The target is an acyl carrier protein from Bacillales.

Target sequence: MREHDFIAELTDLLEVEPSEFNDTYVLEENENWDSLAHVSVVAMIDEHFGLSLEYRDLRHCKTLGELLKLIEAKTASHAGVSTTP

Starting binder sequence: PSVVELLEKLLELGDFKDPEVREVGYEILEELRRMERRARSSGPSESSRIFFARVYEILDSAVSRIERGEPVDPDLSVAKVAYLLRKQLRQ

Backbone model:
């Protein structure tokens, strides 16, 4: 699943134990969640989901749950508009 | 042109949607300069050569489109370089 692969790569990027990485995990408290990481995640989302997520939307996500909801919302919008690849 | 020169052009000429992405681009530029200096003194590693080649492809494509007046997403271009750099720095 694209979400599973994305989460796995994100845990690696942030150096987080998978058991700690849940919807309530506070990204802003992770020292690896810096501006380079924020911008890197834009590329990860494009690669894993084919979505054009903007940095301004990403920066408002404080927790993993908020980030995943944003991706989910964009995925639903994308699926309703695009043809199947 | 070098990856440093290509990134300078992208940051100057690109129509960025988010100025914070452009600012990260300038941070990347400084890191690329440091990496080039290290490669000159210590010789480049295989992973470093691959990294620079991939970054070159991304930046050359983006700058070429700008110079031809074609649409480009400079925010995404910087994001792809940021991703590659983040992975390279962990090595």
């Amino acid at each position: 699943m694209r979400e599973h692969d994305f989460i796995a790569e994100l845990t690696d990027l942030l150096e987080v134990e998978p058991s700690e990485f849940n919807d309530t995990y506070v990204l802003e408290e992770n020292e690896n969640w810096d501006s380079l990481a924020h911008v890197s995640v834009v590329a990860m989302i494009d690669e894993h989901f084919g979505l054009s997520l903007e940095y301004r939307d990403l920066r408002h996500c404080k927790t993993l749950g908020e980030l995943l909801k944003l991706i989910e919302a964009k995925t639903a919008s994308h699926a309703g508009v695009s043809t199947t690849p | 042109p070098s990856v440093v020169e290509l990134l300078e052009k992208l940051l100057e000429l690109g129509d960025f949607k988010d100025p914070e992405v452009r600012e990260v681009g300038y941070e990347i530029l400084e890191e690329l300069r440091r990496m080039e200096r290290r490669a000159r003194s210590s010789g480049p590693s295989e992973s470093s050569r691959i990294f620079f080649a991939r970054v070159y492809e991304i930046l050359d494509s983006a700058v070429s489109r700008i110079e031809r007046g074609e649409p480009v997403d400079p925010d995404l271009s910087v994001a792809k370089v940021a991703y590659l750099l983040r992975k390279q720095l962990r090595q």

Every structure and binding outcome here is a computed prediction, and none has been tested by experiment.

## Variant 1: A79->M

We begin with A79->M in the binder's fourth helix, where alanine nestles against target V39, V42 and A43. The substitution is predicted to weaken binding, so the starting sequence remains the working design. Methionine keeps V39 and V42 but loses A43. Although binder K80 and Y83 gain contacts, K17, V21 and I28 lose some, suggesting that the longer side chain shifts the fit.

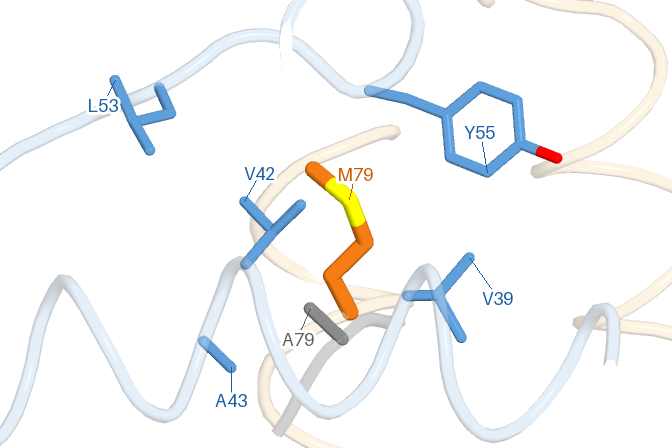
A79->M beside target V39, V42 and A43, with the old side chain gray, the new one orange and target residues blue. The close-ups each come from a single predicted structure, whose polar contacts are dashed; the description keeps to bonds found in a majority of the models.

## Variant 2: D18->S + E20->L + L76->S + R86->A

Binder D18 and E20 both lie against target Y55, with D18 hydrogen-bonding to the R56 backbone and E20 pairing with R59. L76 touches target D46, and R86 touches L13 and L36. Predicted binding is far weaker, and we drop the set. Neither serine holds a steady contact, L20 keeps only its packing on Y55, and A86 only L36. The losses probably add up, but we cannot apportion them.

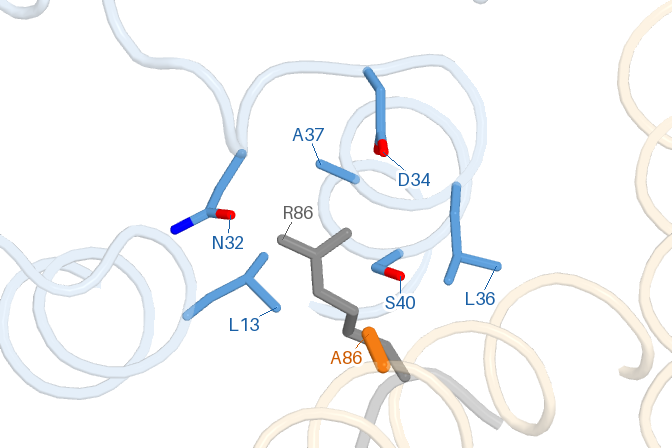
R86->A near target L13 and L36.

## Variant 3: K17->R + V24->S + I28->K + A79->T

Binder K17 makes a backbone hydrogen bond to target R56. V24 covers target S35, L36 and V39, I28 meets L36, and A79 faces V39, V42 and A43. This combination is predicted to weaken binding severely and is set aside. No reliable bound arrangement emerges. Polar groups facing a greasy surface are a plausible cause, though no substitution is isolated.

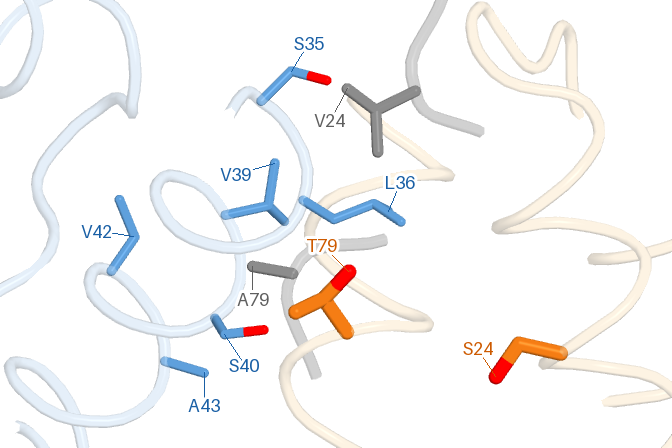
A79->T and V24->S with target L36, V39, V42 and A43.

## Variant 4: E20->R + I28->L + A82->I + R90->K

Binder E20 engages target Y55 and R59, I28 rests on L36, A82 contacts V39 and S40, and R90 forms salt bridges with D12 and E15. Predicted binding falls sharply, leaving the working design unchanged. R20 hydrogen-bonds to target S35 but brings positive charge close to R59. L28 loses its contact, I82 loses the backbone hydrogen bond to S40, and K90 retains only D12. Repulsion and poorer packing may both contribute.

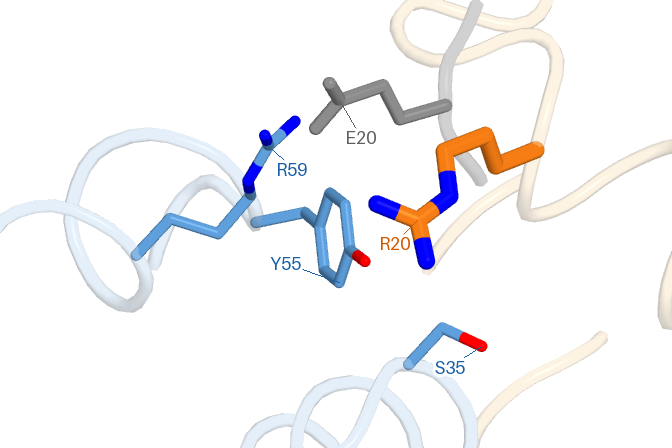
E20->R among target S35, Y55 and R59.

## Variant 5: K80->L

Binder K80, also in the fourth helix, only grazes target A43 and D46. Leucine here is predicted to weaken binding, so lysine stays. L80 does pack against A43, and the contacts leave the decline unexplained.

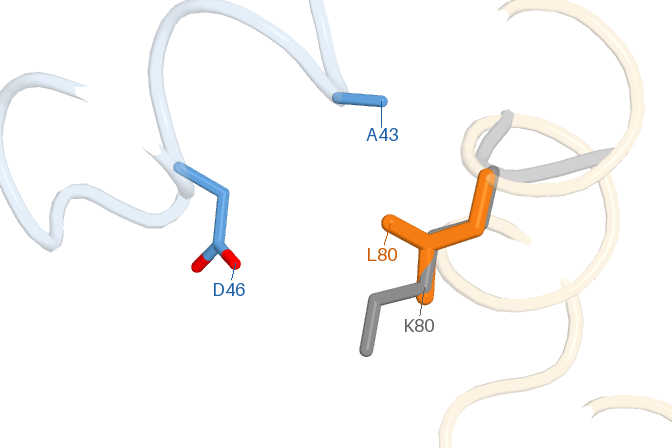
K80->L next to target A43 and D46.

## Variant 6: A79->L

We return to the binder alanine facing target V39, V42 and A43. The prediction is much weaker binding, and we keep alanine. The model cannot place this binder with confidence. As with methionine, the likely problem is limited room, which branched leucine may find harder to accommodate.

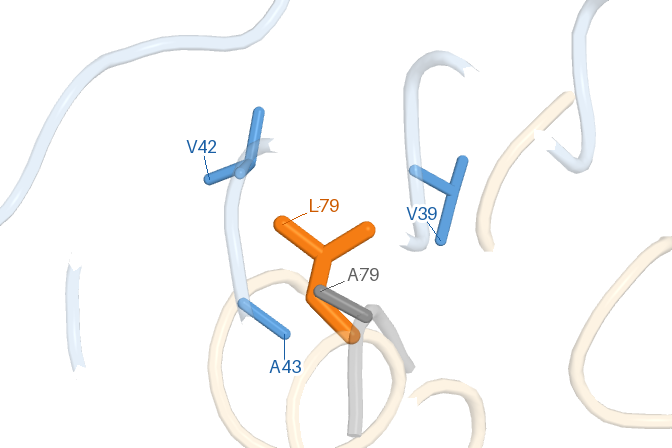
A79->L with target V39, V42 and A43.

## Variant 7: R90->N

Near the binder's C-terminus, R90 pairs with target D12 and E15 and hydrogen-bonds to the D12 backbone. Predicted binding is essentially unchanged, and arginine stays. Asparagine merely brushes target L13 and E15, and binder E20 loses its salt bridge to R59. Binder K87, however, now pairs with D12, perhaps compensating.

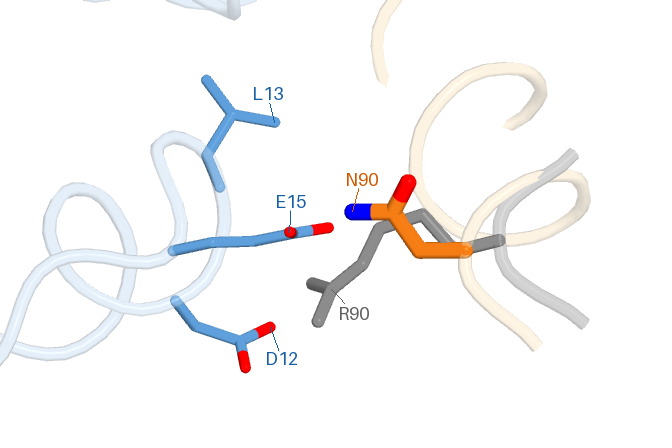
R90->N near target D12, L13 and E15.

## Variant 8: Y83->L

Binder Y83, in the fourth helix, hydrogen-bonds to target E9 and packs against E9, S40 and M44. Leucine is predicted to strengthen binding, and this variant becomes the working design. L83 preserves a backbone hydrogen bond to S40 and packs against S40, A43 and M44, while binder K87 forms a salt bridge with E9. A compact nonpolar side chain seems to suit this patch, leaving the acid to a charged partner.

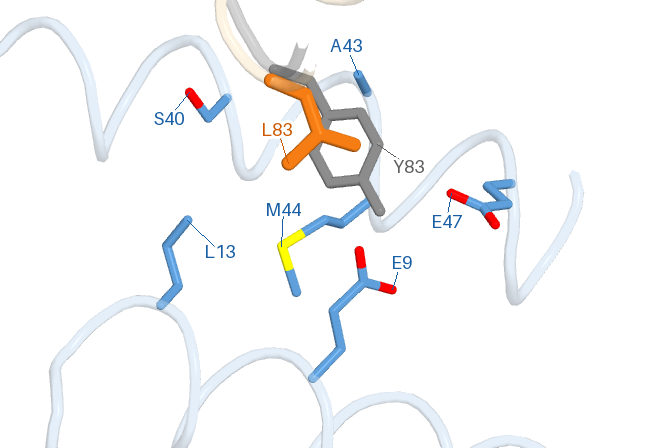
Y83->L with target E9, S40, A43 and M44.

## Variant 9: D18->E

In a binder loop, D18 leans on target Y55 and hydrogen-bonds to the R56 backbone. Lengthening it makes little difference to predicted binding, so we retain aspartate. Glutamate adds a hydrogen bond to the Y55 backbone but approaches the like-charged target E54, and binder V21 loses V39. Gains and costs may cancel.

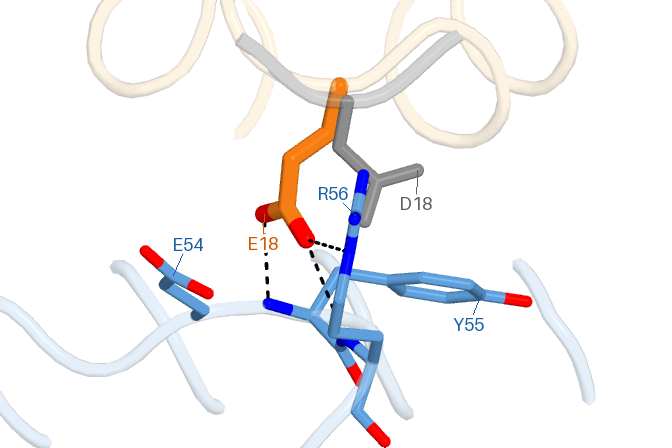
D18->E beside target E54, Y55 and R56.

## Variant 10: R86->K

In the working design, binder R86 packs against target L13, N32 and L36, hydrogen-bonds to the L13 and N32 backbones, and pairs with D34. Predicted binding holds steady with lysine, which is not adopted. K86 keeps the salt bridge, the N32 hydrogen bond and the packing on L13 and L36, so it probably does much the same job.

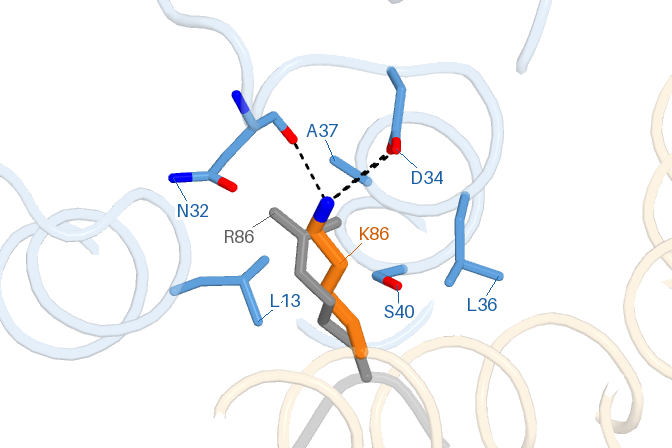
R86->K among target L13, N32, D34 and L36.

## Variant 11: R90->L

Binder R90 still reaches target D12 and E15. With leucine, predicted binding is about the same, and the working design stands. L90 simply rests on E15, while binder R86 leaves N32 and D34 to pair with E15. As with asparagine, a nearby positive residue appears able to cover for the missing charge.

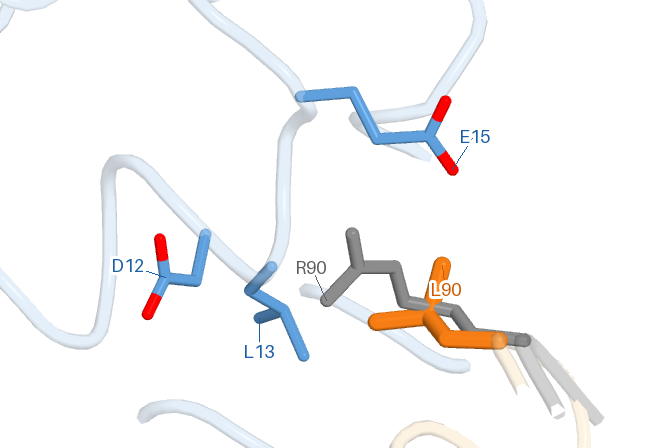
R90->L near target D12, L13 and E15.

## Variant 12: R86->W

Binder R86 lies across target L13 and L36, with polar links that include N32 and D34. Tryptophan is predicted to strengthen binding, and we carry it forward alongside L83. Its ring packs against target L13, L14, A37 and S40, while binder A82 gains packing on S40 and R90 on L13. Burying this largely nonpolar patch seems worth more than the polar bonds arginine or lysine supplies.

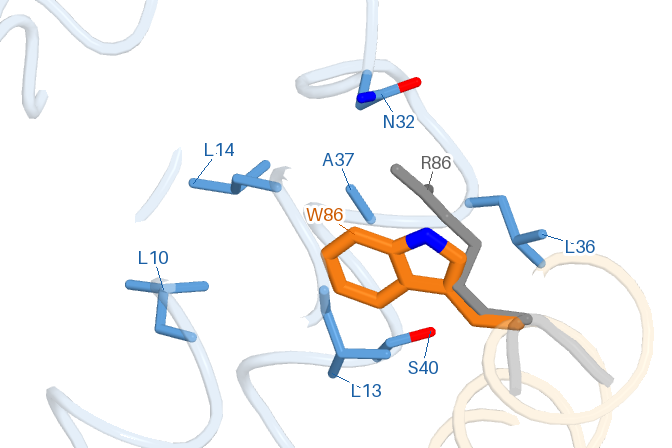
R86->W with target L13, L14, A37 and S40.

## Variant 13: P1->S + K9->R + D15->R + S41->L

Binder P1 and D15 sit in loops, K9 in the first helix and S41 in the second, and none steadily touches the target. Together the substitutions are predicted to strengthen binding, and all join the working design. The new residues make no steady target contact either, although binder D18 regains its hydrogen bond to the target R56 backbone. The effect may be indirect, through the binder's shape or its more positive charge toward an acidic target, and no single substitution can take credit.

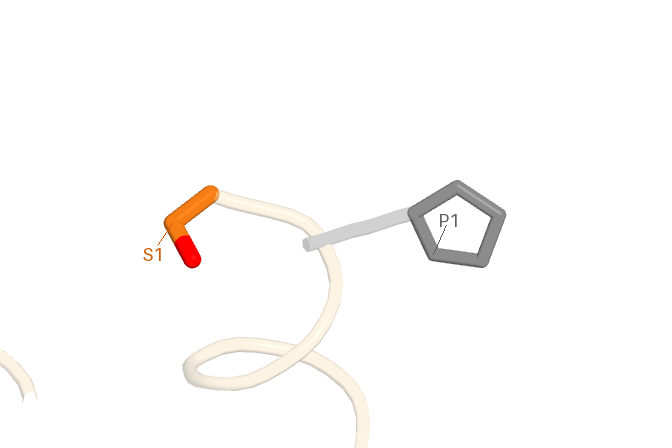
P1->S, with the old binder laid onto the new pose and no target residue close enough to draw.

## Variant 14: Y26->E + L76->R + L83->Y + W86->R

Binder Y26 has no steady target contact, and L76 touches target D46. L83 covers target S40, A43 and M44, while W86 covers L13, L14, A37 and S40. Predicted binding weakens, and we discard the set. E26 stays clear of the target, and R76 meets target S52 instead. Y83 and R86 recover polar bonds to target E9, N32 and D34, but tryptophan's broad packing disappears. Undoing two earlier gains is the likely cause, though the other substitutions may contribute.

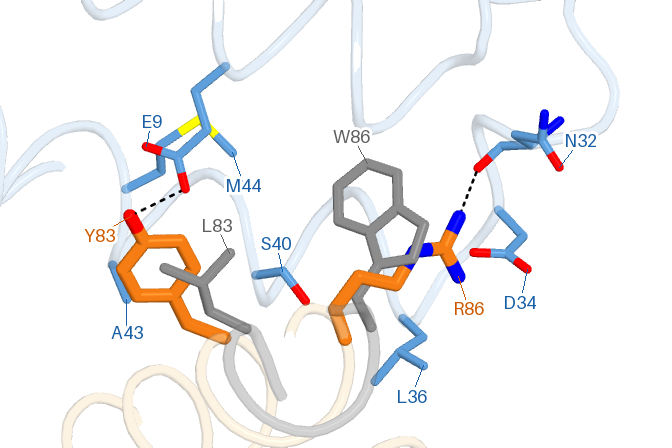
W86->R and L83->Y with target E9, N32, D34, S40, A43 and M44.

## Variant 15: A79->Y

Binder A79 still sits against target V39, V42 and A43. Tyrosine is predicted to weaken binding, so alanine remains. Y79 keeps those neighbors and reaches target Y55, hydrogen-bonding to its backbone. Yet binder D18 loses Y55 and R56, and V21 loses V39. Once more, a larger side chain here seems to disrupt the surrounding fit.

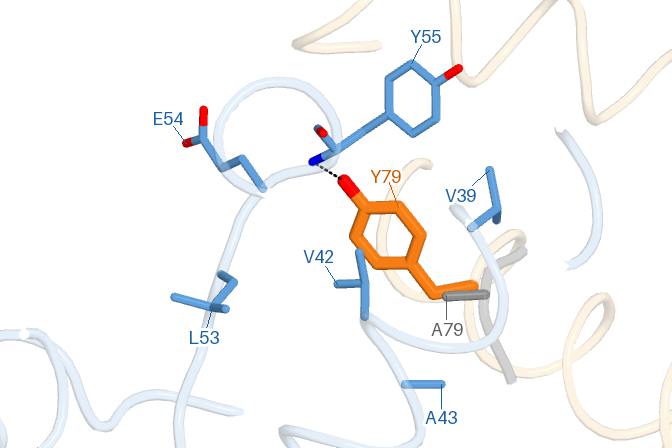
A79->Y with target V39, V42, A43 and Y55.

## Variant 16: K80->Q

Binder K80 lightly touches target A43 and D46. Glutamine leaves predicted binding much as it was, and we keep lysine. Q80 just skims A43. The charge therefore looks dispensable, and the earlier leucine result may reflect a preference for a polar residue at this edge.

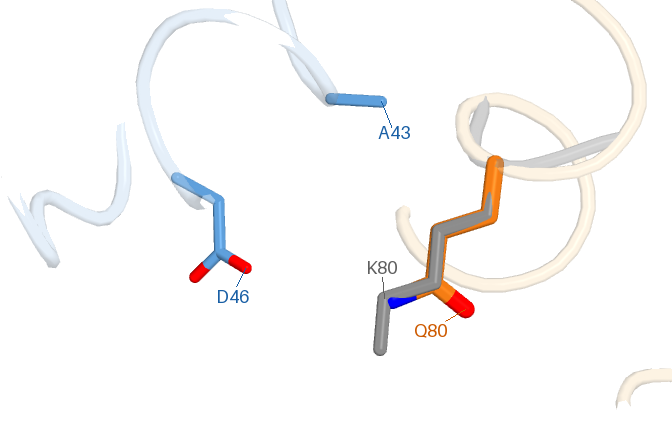
K80->Q next to target A43 and D46.

## What this target wants

The best design carries P1->S + K9->R + D15->R + S41->L + Y83->L + R86->W, and is predicted to bind far more strongly than the start, with a confidently modelled interface.

Final binder sequence: SSVVELLERLLELGRFKDPEVREVGYEILEELRRMERRARLSGPSESSRIFFARVYEILDSAVSRIERGEPVDPDLSVAKVALLLWKQLRQ

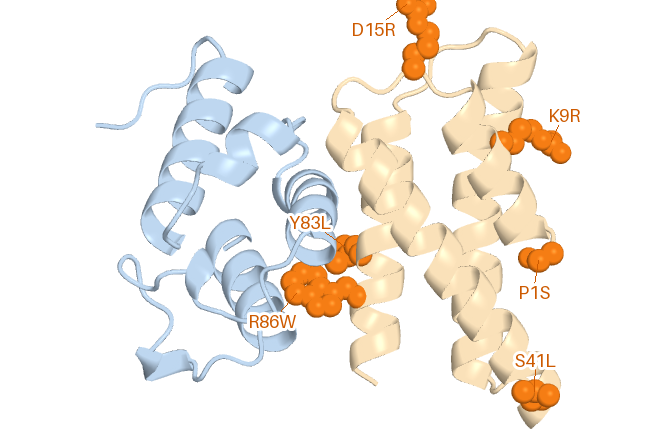
The whole final complex, with the target pale blue, the binder pale orange and side chains that differ from the start as orange spheres.

The predictions favor a close nonpolar fit along the target helix that includes L36, V39, S40 and A43. On the binder's fourth helix, that means small alanine at 79, leucine at 83 against target A43 and M44, and tryptophan at 86 against target L13 and L14. Binder V21, V24, I28, A82 and L85 complete this surface, though none is tested alone.

Around the rim, the favored design pairs binder E20 with target R59 and K87 with E9, while D18 holds the target R56 backbone. Binder position 18 accepts either acid, 80 accepts lysine or glutamine, and 90 is forgiving despite its salt bridges.

The predictions argue against bulk at binder position 79 and leucine at 80. More tentatively, since the evidence comes from combined substitutions, they also disfavor polar groups facing target L36 and V39, and positive charge beside target R59.